# Fitting a minibinder to a helical face of a nucleotidyltransferase

The binder covers a mostly helical face of a nucleotidyltransferase, where leucine, isoleucine and valine side chains lie among charged and polar ones. All structures and outcomes here are computed; none has been measured in the laboratory.

Target sequence: MPEKSPVLYLEDILDSIEKIQKYLGDSSFDEFLENEMLIDAVIRNLEVIGEAAGHIAPEIRVKYPEIEWKKIVGLRNILIHDYSGIDLDIVWDVIKYRLNPLETNVRQVLKEEKSHEG

Starting minibinder: NVRELFEQLSPEEKRIVSSIALLAFFGYDEEDIIAILSSNNDDPDDDLLEEALEFYEYYLEEYA

Predicted starting complex, target first:
């Protein structure tokens, strides 16, 4: 099967990050905990990020060791089993405080890869 | 296979392993993960936390 460009997978990652941010909006922690659709949407988009990262070729991944590719793919593999026991306090903390740094790193990788393709 | 092993974990073990995976995904190193999980409201037993970390590392080696 022809290999999809890393640019398209990187854009899929960024799209999913932006969806999480959009869906969260101005939600409080208590509002998040009570909104099952929001929780499911957040978890689903974390899975999509991991799936897209797994499609990026290893020779691309080695260029950007600042991204924890293996751990990103690993989370998706855990989430698809059953996330009913997942600690929502931890989910909230990471999407609230760590999602923006991840977005910044991935956006820089995308910029770099686009310049190589141009 | 490691997927089947994960499904056989207790609810507590699954919660701890998935918490490790979440924190690791977002860039926390092992020292920070231990500190966060040990300082939170329902501290896992030290042996349980060590076992969950070992399982997570094994899981990554097999599937990532």

The covered surface runs mainly from the target's Glu68 to Leu102. Residues named below belong to the target if numbered above 64, and otherwise to the binder. Each design is made from, and compared with, the best so far, called the parent.

## Helix 2 and its flanking helices

S18I replaces a helix 2 serine that only grazes the target's Ile78 and Ile86. The design ranks better and becomes the parent. Ile18 packs against Ile86, probably covering that nonpolar side chain better than a small hydroxyl group can. Elsewhere, Lys14 gains a salt bridge to Asp82, while Glu7 loses its hydrogen bond to His81.

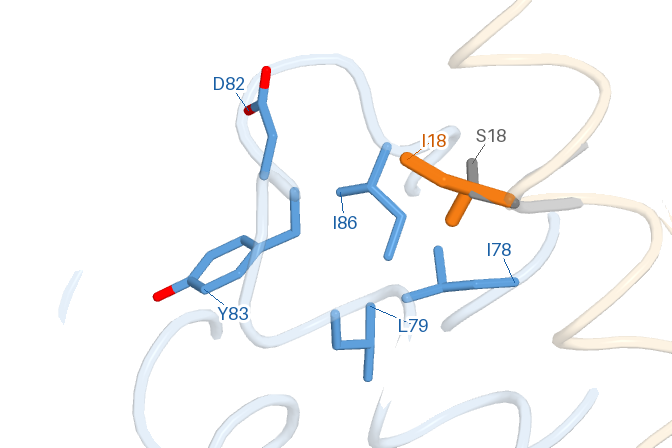
S18I near Ile78, Asp82 and Ile86, with the old side chain gray, the new one orange and target residues blue. Only one of the repeated predictions is pictured each time, with dashes for its possible hydrogen bonds; the text goes by what most predictions agree on, which may be fewer bonds.

In R3Y+F26L+Y59F, the old Arg3 rests on His81, Phe26 reaches a cluster including Val94, Arg98 and Leu99, and Tyr59 touches Asn77 and Ile78, hydrogen-bonding to the Asn77 backbone. The modelled interface improves, and all three changes are carried forward. Tyr3 stays on His81, Leu26 meets Asp93 and Val94, and Phe59 keeps its packing without the hydrogen bond. Phe25 also shifts toward Val94 and Arg98. No single change can be credited.

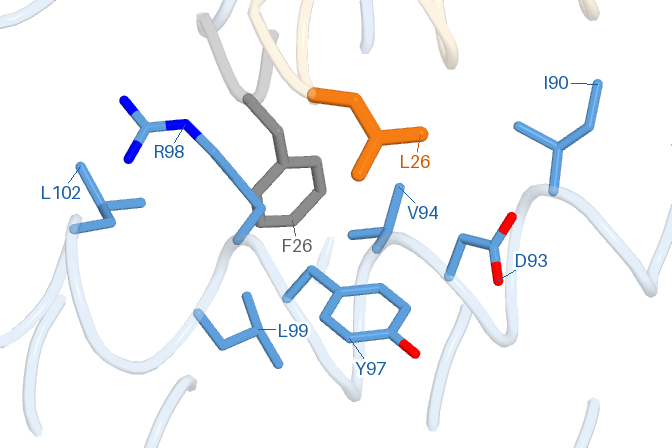
F26L beside the target's Asp93, Val94, Arg98 and Leu99.

F6Y adds a hydroxyl to a helix 1 ring lying against Ile78 and His81. The ranking hardly moves, so the parent stays. Tyr6 keeps only the His81 contact, and its hydroxyl finds no evident partner.

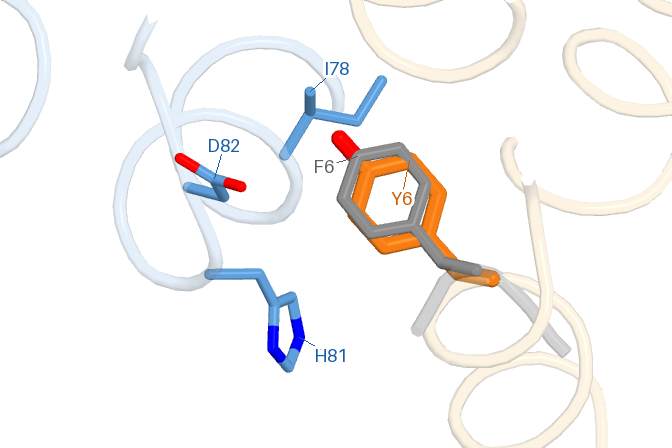
F6Y with the target's Ile78, His81 and Asp82.

## The middle of helix 2

S19G+N41V+E57D alters a serine that brushes Asp87 and Ile90, plus a loop residue and a helix 4 residue with no lasting target contact. This design is far inferior by the score. The contacts say little about why, since Gly19 still skims Ile90. Glycine and aspartate are poor helix formers, so the binder's own fold may suffer.

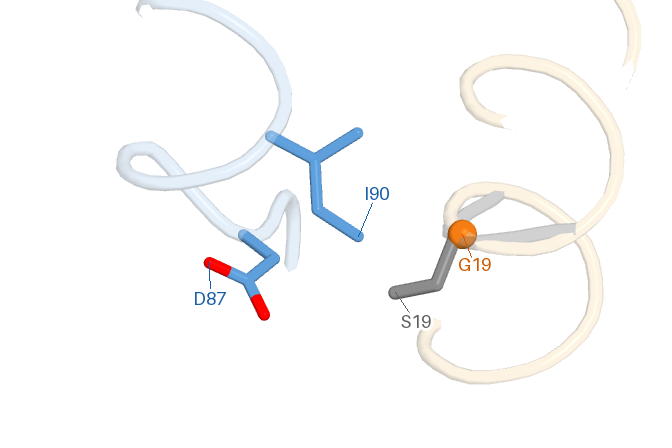
S19G near the target's Asp87 and Ile90.

A21H puts a ring where a methyl group rests on Leu75. The modelled interface deteriorates sharply. His21 touches Gly74, Leu75 and Ile78, but Tyr56 loses Ile78 and Tyr63 loses its backbone hydrogen bond to Asn77. The bulky, polar ring probably crowds a tight spot and disturbs helix 4.

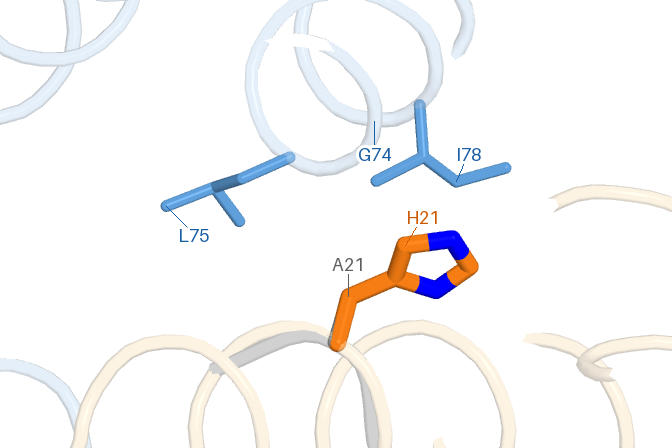
A21H against the target's Gly74, Leu75 and Ile78.

L22N changes a leucine nestled among Leu75, Ile86, Ile90 and Val91. It ranks far worse, and the binder can no longer be placed reliably. Burying an amide among hydrocarbon side chains, without hydrogen-bond partners, is the likely cost.

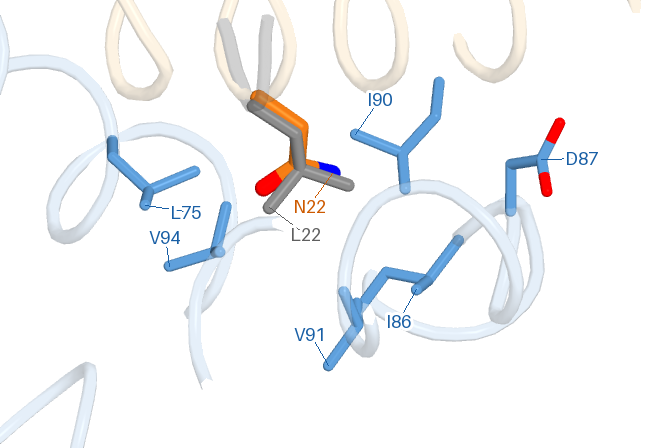
L22N among the target's Leu75, Ile86, Ile90 and Val91.

L22M offers the same pocket a longer, unbranched side chain in place of leucine. It is expected to reduce affinity greatly. Met22 keeps leucine's partners and adds Val94, so the contacts do not explain the drop. Its length or flexibility may suit the pocket poorly.

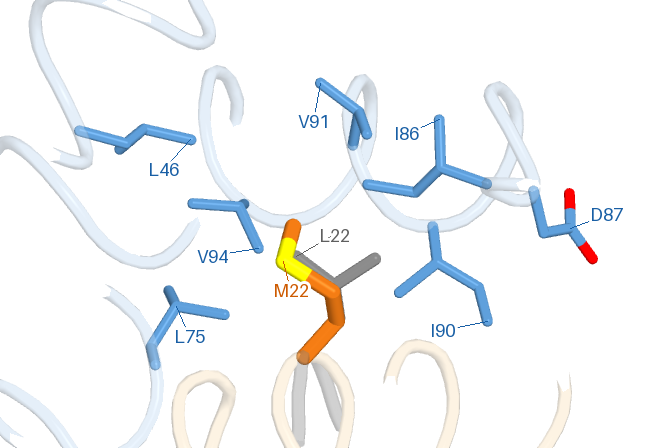
L22M with the target's Leu75, Ile86, Ile90, Val91 and Val94.

R15M+A21L+A64I changes an arginine against Gly85, the alanine on Leu75, and the terminal alanine on Lys70 and Val73. The result ranks far worse. Met15 adds Asp87, Leu21 adds Ile78, and Ile64 trades Val73 for a backbone hydrogen bond to Lys70. Meanwhile Phe6 leaves His81 and Leu23 leaves Ile90. Crowding at position 21 would fit the histidine result, though any of the changes could be responsible.

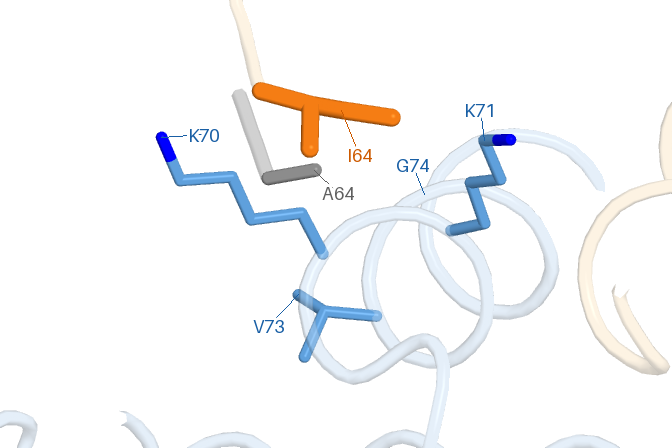
A64I beside the target's Lys70, Lys71, Val73 and Gly74.

A21G+L23F+F25R replaces the alanine on Leu75, a leucine on Ile90, and a phenylalanine spanning Ile72, Leu75, Val94 and Arg98. By the score it is much inferior, and no dependable binding arrangement emerges. Arginine would bring charge into a largely nonpolar site near Lys71 and Arg98, but the glycine or the larger ring could also contribute.

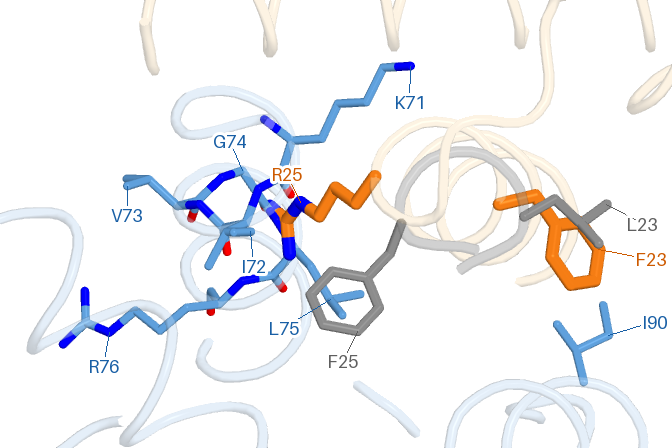
F25R and L23F laid onto the parent's pose, near the target's Lys71, Ile72, Leu75 and Ile90.

## The end of helix 2 and the periphery

L26V shortens the side chain touching Asp93 and Val94. The design ranks level with the parent and is not kept. Val26 contacts Val94 and Arg98, while Phe25 moves from Arg98 toward Leu99 and Leu102. The neighbours seem to compensate for each other.

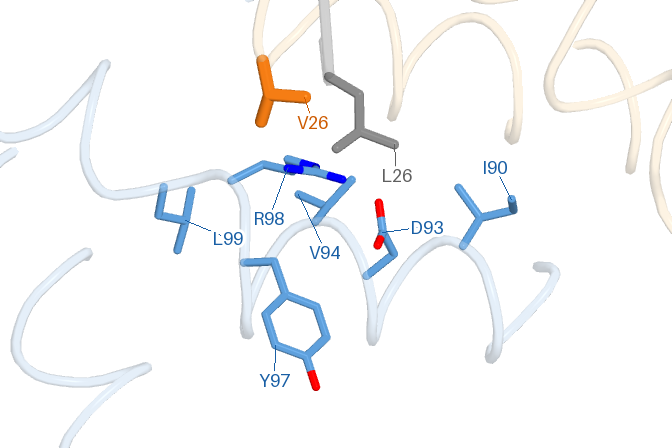
L26V near the target's Asp93, Val94 and Arg98.

S38K changes a helix 3 serine that has no persistent contact with the target. Predicted affinity is essentially unchanged, and the parent stands. Lys38 makes no lasting contact either, which probably explains why its charge matters little.

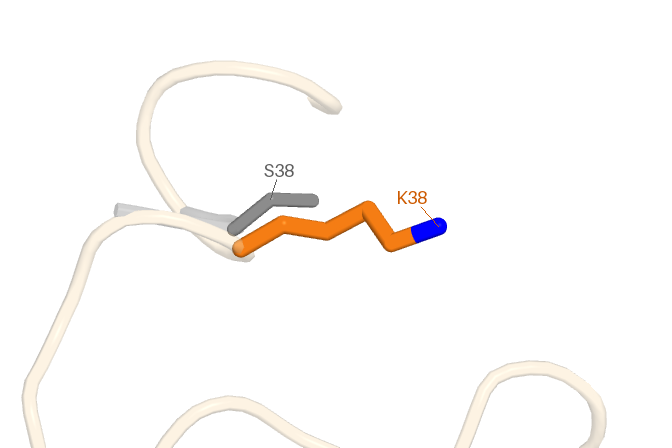
S38K, with no target residue close enough to be drawn.

K14A+F25R+L60A removes the lysine paired with Asp82, the ring between Ile72 and Arg98, and a leucine lying on Lys70 and Lys71. The design ranks far worse, with no trustworthy placement. Arg25 is again a suspect, but losing a salt bridge and helix 4 packing could do harm too.

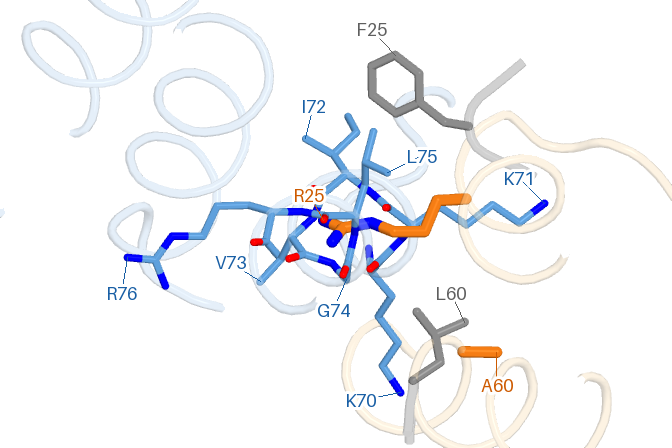
F25R and L60A laid onto the parent's pose, near the target's Lys70, Lys71, Ile72 and Leu75.

F25A cuts that same ring, which touches Ile72, Leu75, Val94 and Arg98, down to a methyl group. This is expected to enhance affinity, and the design becomes the parent. Ala25 sits against Lys71, Ile72 and Leu75. Further along the helix, Arg15 forms a salt bridge with Asp87 and Ser19 packs on Ile90. Removing bulk plausibly lets helix 2 settle more snugly.

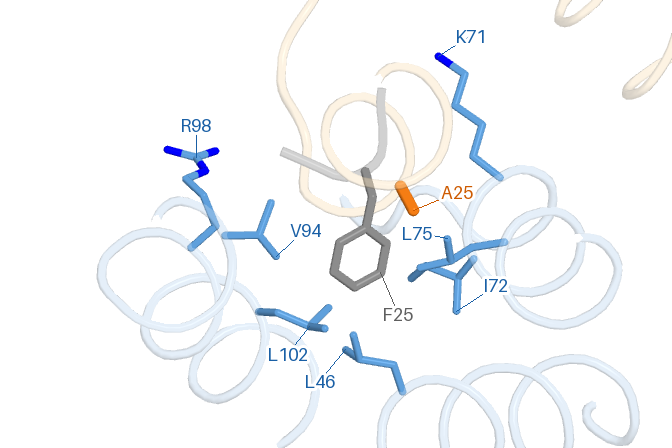
F25A among the target's Lys71, Ile72, Leu75, Val94 and Arg98.

## The Leu75 patch and its rim

I18S+L22P+E57K changes the isoleucine on Ile86, the leucine in the nonpolar pocket, and a glutamate without steady target contact. The modelled interface deteriorates badly. Ser18 still touches Ile86, but Pro22 misses Ile86 and Val91, and the salt bridge from Lys14 to Asp82 disappears. Proline probably distorts helix 2, though undoing S18I may add to the loss.

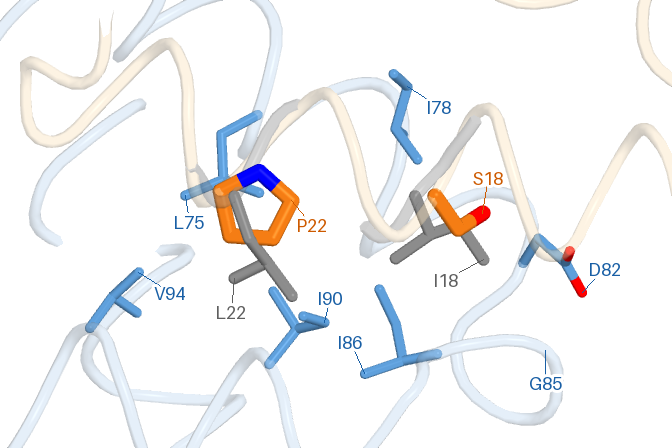
L22P and I18S near the target's Leu75, Ile86, Ile90 and Val94.

L22A trims the leucine that now contacts Leu75, Ile86, Ile90, Val91 and Val94. The ranking is about the same, and leucine stays. Ala22 touches only Leu75, while Ile18 picks up Ile78. Filling the pocket is evidently optional in this parent, so the earlier losses here more likely reflect unsuitable polarity or shape than missing leucine contacts.

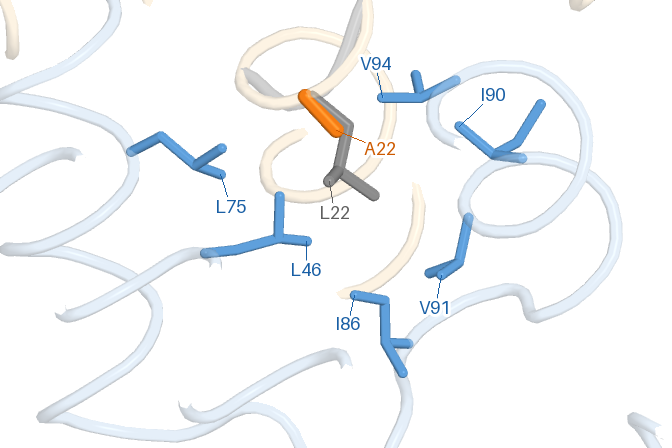
L22A facing the target's Leu75, Ile86, Ile90, Val91 and Val94.

F6Y returns in the Ala25 parent, where Phe6 still lies on Ile78 and His81. It is neither superior nor inferior by the score, and is set aside. Tyr6 again touches only His81, suggesting that this edge accepts either ring.

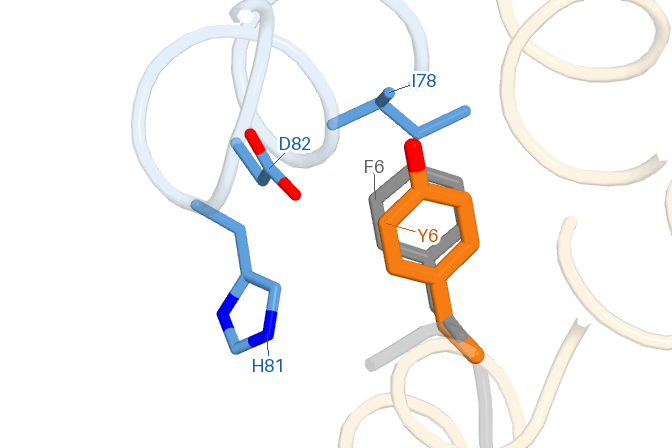
F6Y in the Ala25 parent, beside the target's Ile78, His81 and Asp82.

Y56M replaces a helix 4 tyrosine that only skims Lys71. The design ranks worse. Met56 reaches Ile78 and Ala21 regains Leu75, so the contacts offer no explanation. The ring may help support the binder's own packing.

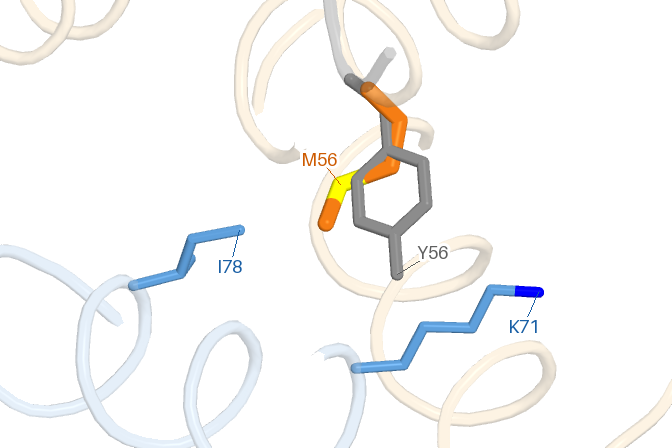
Y56M with the target's Lys71 and Ile78.

A25L enlarges the alanine tucked against Lys71, Ile72 and Leu75. Predicted affinity falls steeply. Leu25 keeps Lys71 and makes a backbone hydrogen bond to Arg98, but loses Ile72 and Leu75. The salt bridges to Asp82 and Asp87 both vanish. Extra bulk probably shifts the helix, as phenylalanine may have done in its own way.

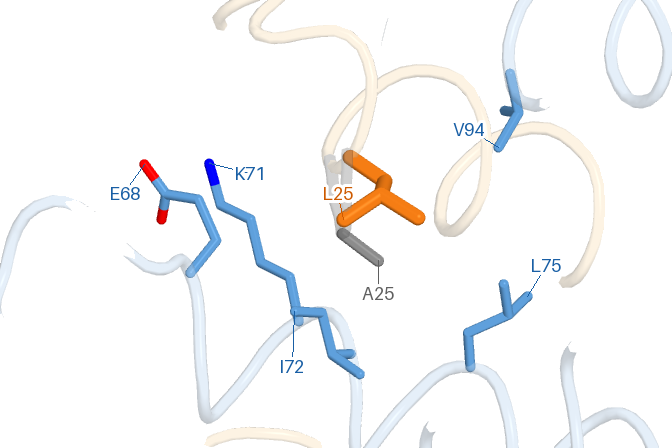
A25L near the target's Lys71, Ile72, Leu75 and Val94.

## The interface as a whole

The best design carries R3Y+S18I+F25A+F26L+Y59F. It ranks far better than the start, and its interface is predicted with confidence.

Final minibinder: NVYELFEQLSPEEKRIVISIALLAALGYDEEDIIAILSSNNDDPDDDLLEEALEFYEYFLEEYA

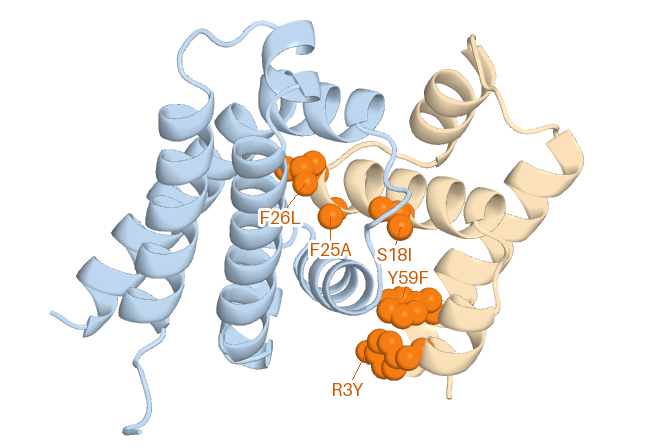
The final complex, with the target pale blue, the binder pale orange and side chains that differ from the start as orange spheres.

The predictions favor an unbroken helix 2 laid along the target's Leu75, Ile86, Ile90 and Val94. They prefer isoleucine at binder position 18 and alanine at 21 and 25, where space appears tight. Leucine or alanine serves at 22, and leucine or valine at 26.

Around this core, the best model pairs Lys14 with Asp82 and Arg15 with Asp87, although neither position was changed alone. Aromatic rings at 3, 6 and 59 cover Asn77, Ile78 and His81, while Leu60 and Tyr63 meet the stretch from Lys70 to Gly74. Tyrosine is preferred over methionine at 56, and position 38 tolerates lysine.

The predictions argue against histidine at 21, asparagine or methionine at 22, and leucine at 25. On weaker evidence from combined changes, they also discourage arginine at 25 and glycine or proline within helix 2. Overall, they favor side chains that let this helix sit well over those that simply touch more of the target.